Substitutions in a minibinder against a Bacteroidota CHRD domain-containing protein

The target was a CHRD domain-containing protein from Bacteroidota.

Target sequence: MKKILMIASILSVMFVASCKKEEVNSNEVKFGASLWGAEEVPAVTTNATGTFDATYNKETRILTYTVTYTGITPTAWHIHKGAAGVAGPVVFNFGQTFTSPFNAATVALTTDQETDLMNGMYYVNIHSSKSPSGEIRGQLLKK

Starting binder sequence: GMVVEIDLGDGKKLRLRVKGEDSLTAENELANRVRLIANKAKAGGLTPELLKQIFDRLKSFGVDVPEEAEEVIKSPKLFERFVKRMKEFASQ

Folding the sequences together gives this model.
Amino acid sequence: MKKILMIASILSVMFVASCKKEEVNSNEVKFGASLWGAEEVPAVTTNATGTFDATYNKETRILTYTVTYTGITPTAWHIHKGAAGVAGPVVFNFGQTFTSPFNAATVALTTDQETDLMNGMYYVNIHSSKSPSGEIRGQLLKK
Amino acid sequence: GMVVEIDLGDGKKLRLRVKGEDSLTAENELANRVRLIANKAKAGGLTPELLKQIFDRLKSFGVDVPEEAEEVIKSPKLFERFVKRMKEFASQ
Repeated sequence: MKKILMIASILSVMFVASCKKEEVNSNEVKFGASLWGAEEVPAVTTNATGTFDATYNKETRILTYTVTYTGITPTAWHIHKGAAGVAGPVVFNFGQTFTSPFNAATVALTTDQETDLMNGMYYVNIHSSKSPSGEIRGQLLKK
Repeated sequence: GMVVEIDLGDGKKLRLRVKGEDSLTAENELANRVRLIANKAKAGGLTPELLKQIFDRLKSFGVDVPEEAEEVIKSPKLFERFVKRMKEFASQ
């Protein structure tokens, strides 16, 4: 039983006797974002939603991803740099082919971009004519 | 597991909890949503309606959001105190 103040959290570690070693490629890290209007800046009232699911390869520094969305007609979609609740610049553009699901990959990230990705400093958003600055948004977080 | 505790004064506290091992996704979502709430509060954009949406989303990720969260949403006094605490956190 651990109490966490508003700053840094202390986690409880519980060990289970069963040992399972999942076969995970240690050079791959999974990321995801759940896109909705409440995370936009300013918040957007919408029933639109989306998902971003990705695998990052630390050797190649390529992020391979799938975007889904519903209830929105996109005009643009990106990865941006910004903390949760803060607007920031575009980092990656997903292009102009608005399909769902959409499967693609980035060019190789720079080492600074990799650091930002690993630190949760990126968000995904989808723009529309209804909300040109962005209609749905989600922070890109390690799974 | 992870616990985030917000002290609302007068002996009232709000505790948001992720239980269990192997809960990295839920823990990351809780941390992200606390930062989101803090930055919305700092910017003057946090309303009871928005806070309710965020708490409901946390529940969908497996975060234990207790009944005290409803008190914060419904009570202007508790909501104001909550916003003040979130602004303080955002300034750190």

All structures were predicted and each change was judged by a computed score for the interface, so nothing here was measured.

Round 1 gave the binder glutamate in place of Val3 and serine in place of Asn32. Predicted affinity increased. In helix 1, Asn32 had hydrogen-bonded to target Glu39 and rested against target Gln139 and Leu141; the smaller serine kept only the Leu141 contact, and the binder shifted. Position 3, in strand 1, made no lasting contact with either side chain. The contacts did not explain the gain. Both substitutions were carried forward in the parent sequence.

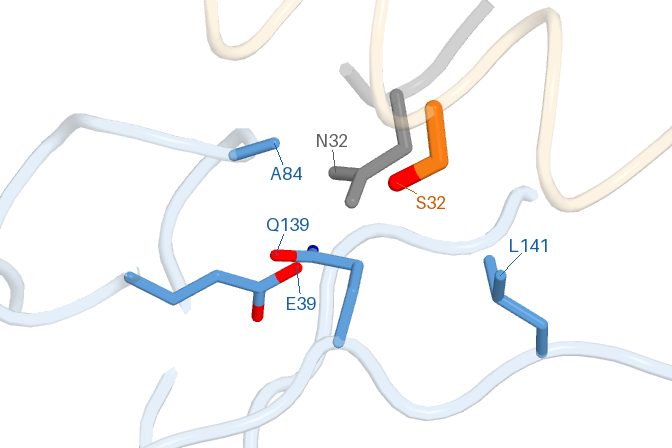
Serine in place of Asn32, with the old side chain gray, the new one orange, and target Glu39, Ala84, Gln139 and Leu141 blue. Dashes in these pictures mark polar contacts in a single prediction; a bond that most other predictions lack is treated as absent in the text.

Round 2 put lysine in place of Arg33 and aspartate in place of Gly62. The variant was far superior by the score. Lys33, in helix 1, preserved the salt bridge that arginine had made with target Glu39, while loop position 62 stayed off the interface. The binder shifted, bringing its Leu24 against target Lys142 and Lys143 and its Asn28 against target Leu141. This fuller seating of helix 1 may account for the gain, though neither substitution could be credited alone. The variant became the parent sequence.

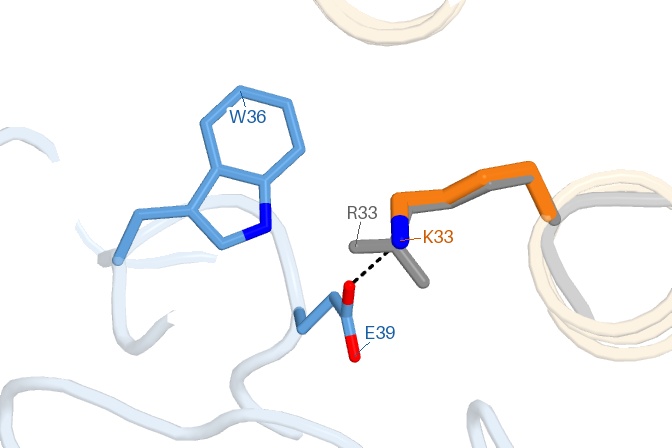
Lysine in place of Arg33, with target Trp36 and Glu39.

Round 3 tried serine in place of Asn28 and alanine in place of Lys33. Predicted affinity decreased sharply, and the parent sequence was kept. Asn28 had lain against target Leu141 and hydrogen-bonded to the backbone of target Lys142. The variant could not be placed reliably, but serine may have been too short for that bond, and alanine had no charge to pair with target Glu39.

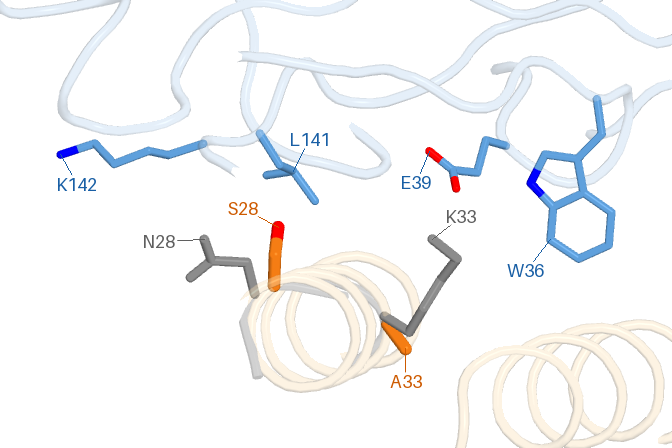
Serine in place of Asn28 and alanine in place of Lys33, overlaid on the parent pose, with target Trp36, Glu39, Leu141 and Lys142.

Round 4 combined lysine in place of Leu24 with alanine in place of Lys33. By the score, this was far inferior to the parent sequence, and it was dropped. Where leucine in helix 1 had leaned on target Lys142 and Lys143, Lys24 only grazed Lys143, and Ala33 lost the salt bridge. The binder moved, its Glu29 leaving target Leu141 and its Ile54 meeting target Trp36. Both repulsion between lysines and the lost contact with target Glu39 could have contributed.

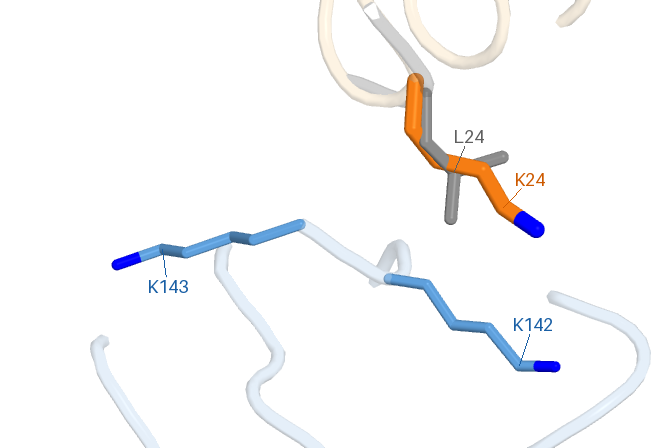
Lysine in place of Leu24, with the parent overlaid on the new pose beside target Lys142 and Lys143.

Round 5 introduced methionine in place of Arg35 and leucine in place of Asn39, both in helix 1. A large decrease in predicted affinity ruled the pair out. In the parent, Arg35 lay against target Ala84, while Asn39 hydrogen-bonded to that residue's backbone and touched target Gly85 and Val86. No trustworthy complex emerged, possibly because a leucine side chain cannot satisfy an exposed polar backbone group.

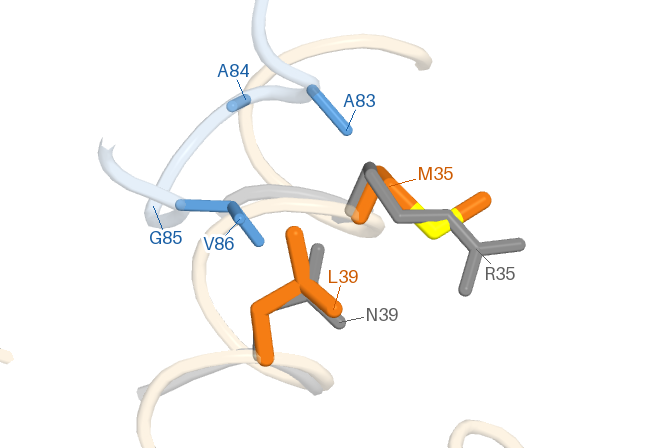
Leucine in place of Asn39 and methionine in place of Arg35, overlaid on the parent pose, with target Ala83 through Val86.

Round 6 used arginine in place of Leu36 and glutamate in place of Arg57. The result was far inferior by the score and was discarded. Leu36, in helix 1, had nestled against target Glu39 and Ala84, and Arg57, in helix 2, against target Trp36. The new binding mode was uncertain. Arginine may have fitted the leucine's space poorly, and a carboxylate was probably a poor partner for an electron-rich indole ring.

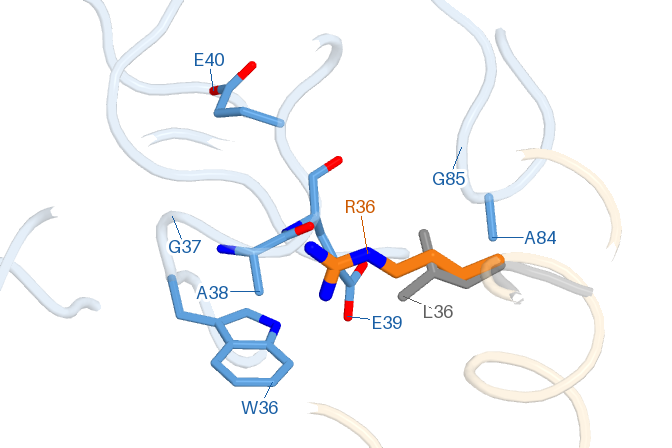
Arginine in place of Leu36, overlaid on the parent pose, with target residues including Glu39 and Ala84.

Round 7 put valine in place of Glu3 and glutamine in place of Arg35. Predicted affinity was essentially unchanged, so the parent sequence stayed. Position 3 again had no lasting contact, and Gln35 only brushed target Ala84. Close contact from arginine thus seemed dispensable, which pointed toward binder Asn39 as the costlier loss in round 5.

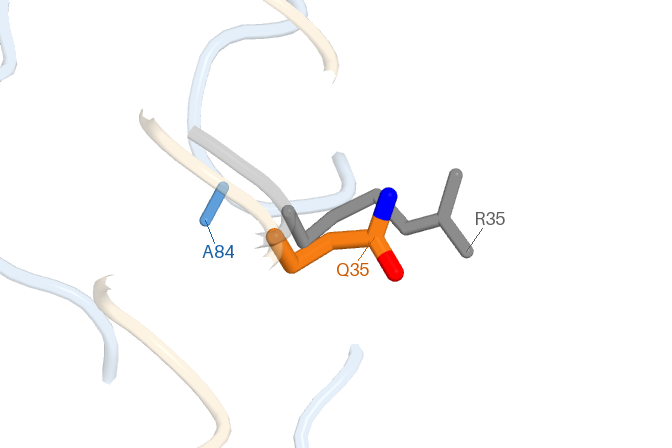
Glutamine in place of Arg35, with target Ala84.

Round 8 tested arginine in place of Glu29 and glutamate in place of Leu36, both in helix 1. Predicted affinity decreased greatly, and neither was retained. Glu29 had rested on target Leu141, and Leu36 on target Glu39 and Ala84. The variant had no dependable pose, but Glu36 would have set a negative charge beside target Glu39. Since both charges at position 36 had accompanied large losses, the site plausibly preferred a hydrophobic side chain.

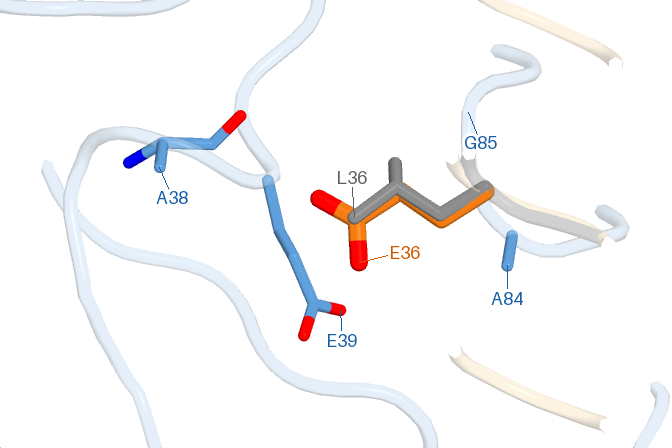
Glutamate in place of Leu36, overlaid on the parent pose, with target Ala38, Glu39, Ala84 and Gly85.

Round 9 brought histidine in place of Lys33 and glutamine in place of Gly45. The score rated this about level with the parent sequence, which was kept. His33 gave up the salt bridge and only skimmed target Trp36 and Glu39. In the shifted pose, the binder's loop residue Gln45 reached target Pro42, and its Arg57 hydrogen-bonded to the backbone of target Ser34. The salt bridge was not indispensable here, perhaps because these new contacts compensated.

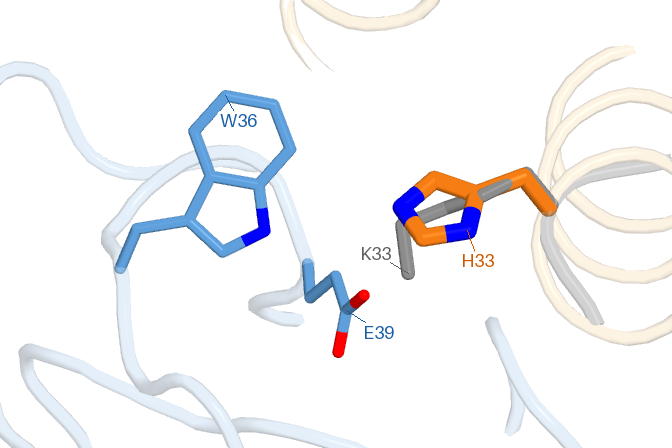
Histidine in place of Lys33, with the parent overlaid on the new pose beside target Trp36 and Glu39.

Round 10 put histidine in place of both Arg35 and Asn39. This variant was far inferior by the score and was set aside. The binder shifted, and His35 hardly reached target Ala84. His39 still touched target Gly85 and Val86 but lacked the hydrogen bond to the Ala84 backbone. Because weak contact at position 35 had been tolerated in round 7, the missing bond was the likelier cause.

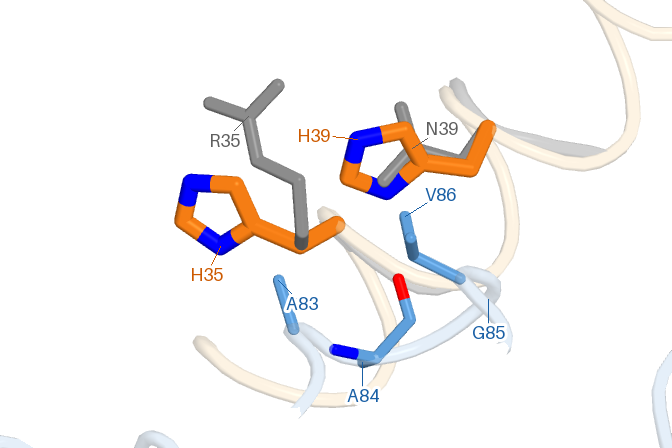
Histidine in place of Asn39 and Arg35, with the parent overlaid on the new pose beside target Ala83 through Val86.

Round 11 changed helix 2, with tyrosine in place of Leu50 and asparagine in place of Phe61. Predicted affinity held steady, and the parent sequence remained. Leu50 had contacted target Ala38 and Ala43; tyrosine kept only Ala38 but added a hydrogen bond to its backbone. Position 61 lost a faint contact with target Ser34. As the binder moved, its Ile54 met target Trp36, its Glu29 left target Leu141, and its Lys40 lost a hydrogen bond to the backbone of target Glu40. Gains and losses apparently cancelled.

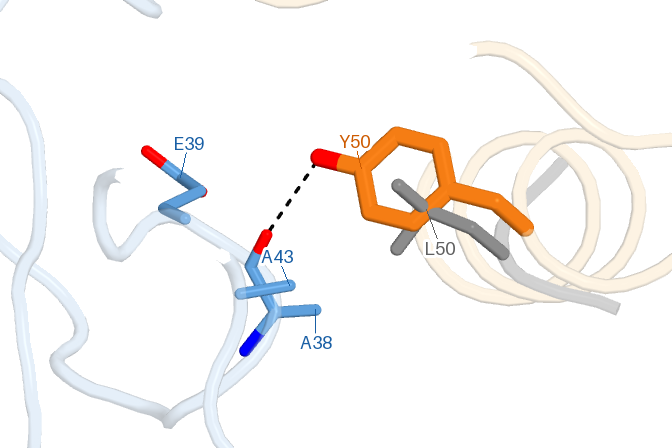
Tyrosine in place of Leu50, with target Ala38, Glu39 and Ala43.

Round 12 paired glutamate in place of Leu24 with lysine in place of Glu80. The variant was comparable by the score and was not adopted. Despite its complementary charge, Glu24 made only glancing contact with target Lys142 and Lys143, and position 80, in helix 4, stayed off the interface. With a shift in pose, binder Asn28 no longer lay against target Leu141, while binder Phe89 met target Ile7. Leucine at position 24 appeared replaceable.

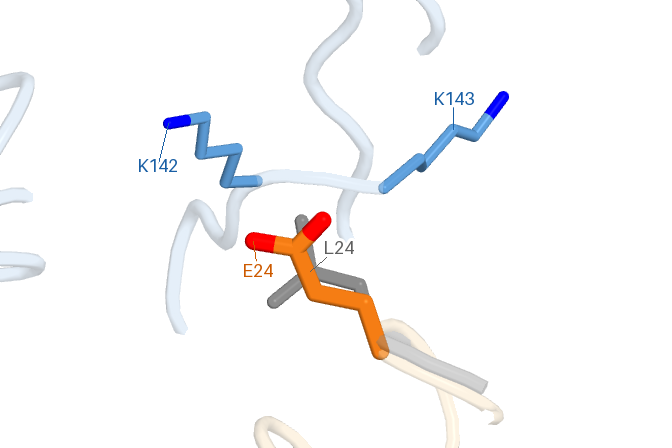
Glutamate in place of Leu24, with the parent overlaid on the new pose beside target Lys142 and Lys143.

Round 13 tried histidine in place of Arg57 and phenylalanine in place of Glu68. There was no clear change in predicted affinity, and the parent sequence stood. His57 lay against target Trp36 as arginine had, suggesting that either flat group suited the indole. Position 68, in helix 3, made no lasting contact. The pose shifted, with binder Lys33 settling against target Glu39 and binder Gln53 leaving target Trp36.

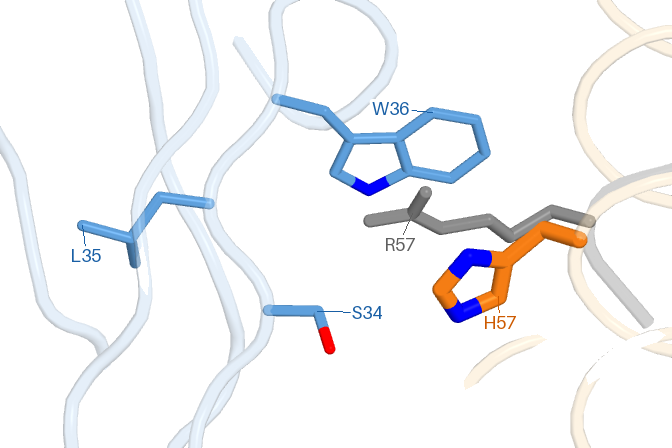
Histidine in place of Arg57, with target Ser34, Leu35 and Trp36.

Round 14 placed tyrosine in place of Ile54 and valine in place of Arg57. Predicted affinity decreased steeply, and the pair was dropped. In the parent's helix 2, Ile54 had only grazed target Trp36, while Arg57 rested against it. The variant's position was unresolved. Short, branched valine may have failed to cover the ring, or the bulky tyrosine may have crowded it.

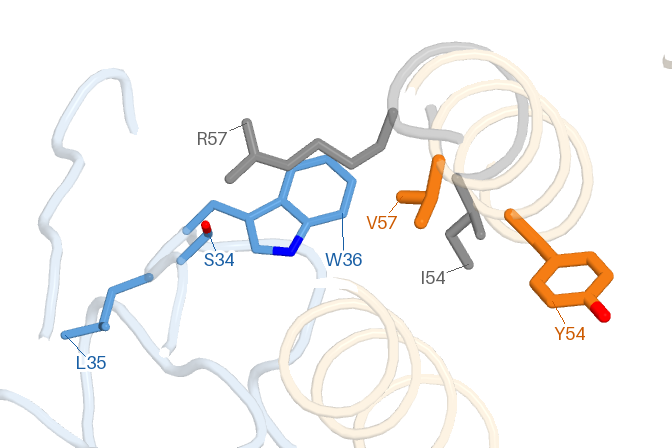
Tyrosine in place of Ile54 and valine in place of Arg57, overlaid on the parent pose, with target Ser34, Leu35 and Trp36.

Round 15 combined glutamine in place of Arg35 with leucine in place of Glu68. It roughly matched the parent sequence by the score and did not replace it. Gln35 maintained the contact with target Ala84, position 68 remained off the interface, and binder Ile6 met target Ile10 in a shifted pose. Again, position 35 did not seem to need a positive charge.

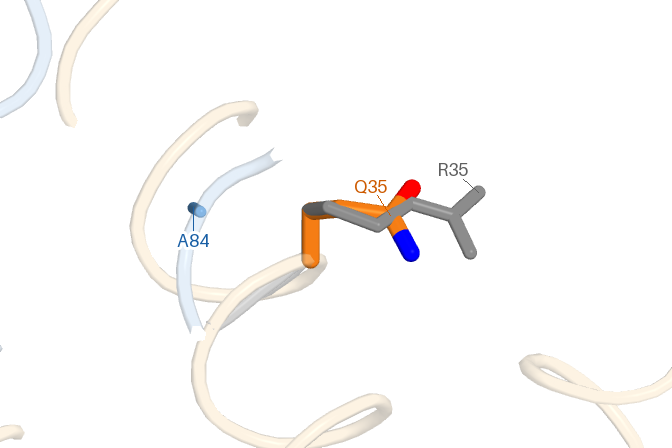
Glutamine in place of Arg35, with the parent overlaid on the new pose beside target Ala84.

Round 16 introduced glutamate in place of Lys33 and isoleucine in place of Phe61. The variant was far inferior by the score and was discarded. No reliable complex was obtained. Phe61 had scarcely met target Ser34 and had been replaced without net cost in round 11, so the likelier cause was the exchange of a salt bridge for repulsion from target Glu39.

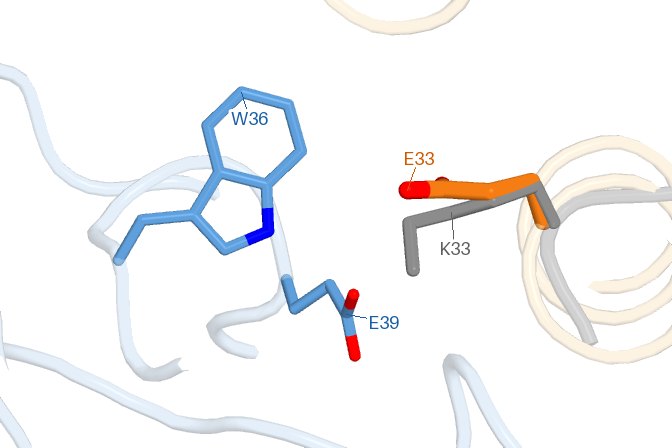
Glutamate in place of Lys33, overlaid on the parent pose, with target Trp36 and Glu39.

Round 17 put tryptophan in place of Gln53 and serine in place of Arg57. Predicted affinity decreased by a wide margin, leaving the parent sequence in place. Both original helix 2 residues had lain against target Trp36, and the variant could not be positioned with confidence. Serine was probably too small to cover the indole, although the added bulk at position 53 could also have interfered.

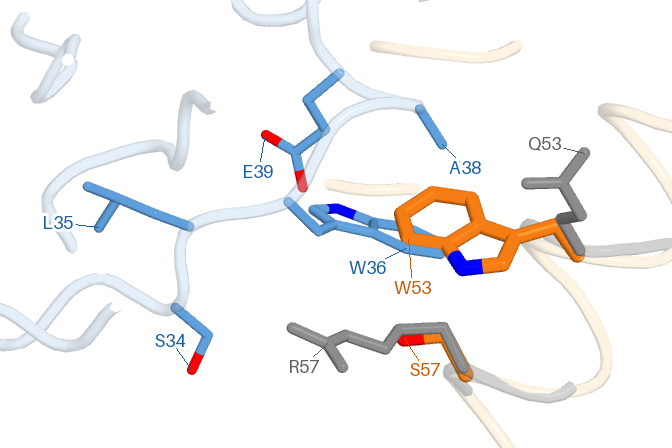
Tryptophan in place of Gln53 and serine in place of Arg57, overlaid on the parent pose, with target residues including Trp36, Ala38 and Glu39.

The best design overall came from round 2 and carried Glu3, Ser32, Lys33 and Asp62. It was far superior to the starting binder by the score, and its interface was predicted with confidence.

Final binder sequence: GMEVEIDLGDGKKLRLRVKGEDSLTAENELASKVRLIANKAKAGGLTPELLKQIFDRLKSFDVDVPEEAEEVIKSPKLFERFVKRMKEFASQ

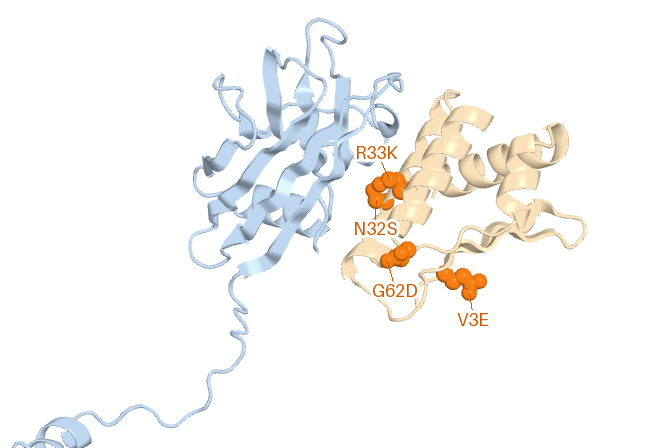
The final complex, with the target pale blue, the binder pale orange and the side chains that differ from the start as orange spheres.

The predictions favored a binder that laid helix 1 across target Glu39, the Ala84 to Val86 loop and Leu141 to Lys143, with helix 2 covering target Trp36. Because substitutions came in pairs, the preferences at single positions remained inferences. On helix 1, they pointed to asparagine at 39 for its hydrogen bond to the target Ala84 backbone, hydrophobic leucine at 36, and lysine at 33 opposite target Glu39, although histidine was tolerated there alongside Gln45. Binder Asn28, bonded to the target Lys142 backbone, and the small Ser32 also seemed worth keeping. On helix 2, they favored arginine or histidine at 57 against the tryptophan.

Elsewhere the binder accepted glutamate at 24, glutamine at 35 and tyrosine at 50, without predicted gain. The predictions argued against alanine or glutamate at 33, a charge at 36, leucine or histidine at 39, and small or acidic side chains at 57. Lysine at 24 and large aromatics at 53 or 54 were also suspect, though each had come with one of those unfavorable changes.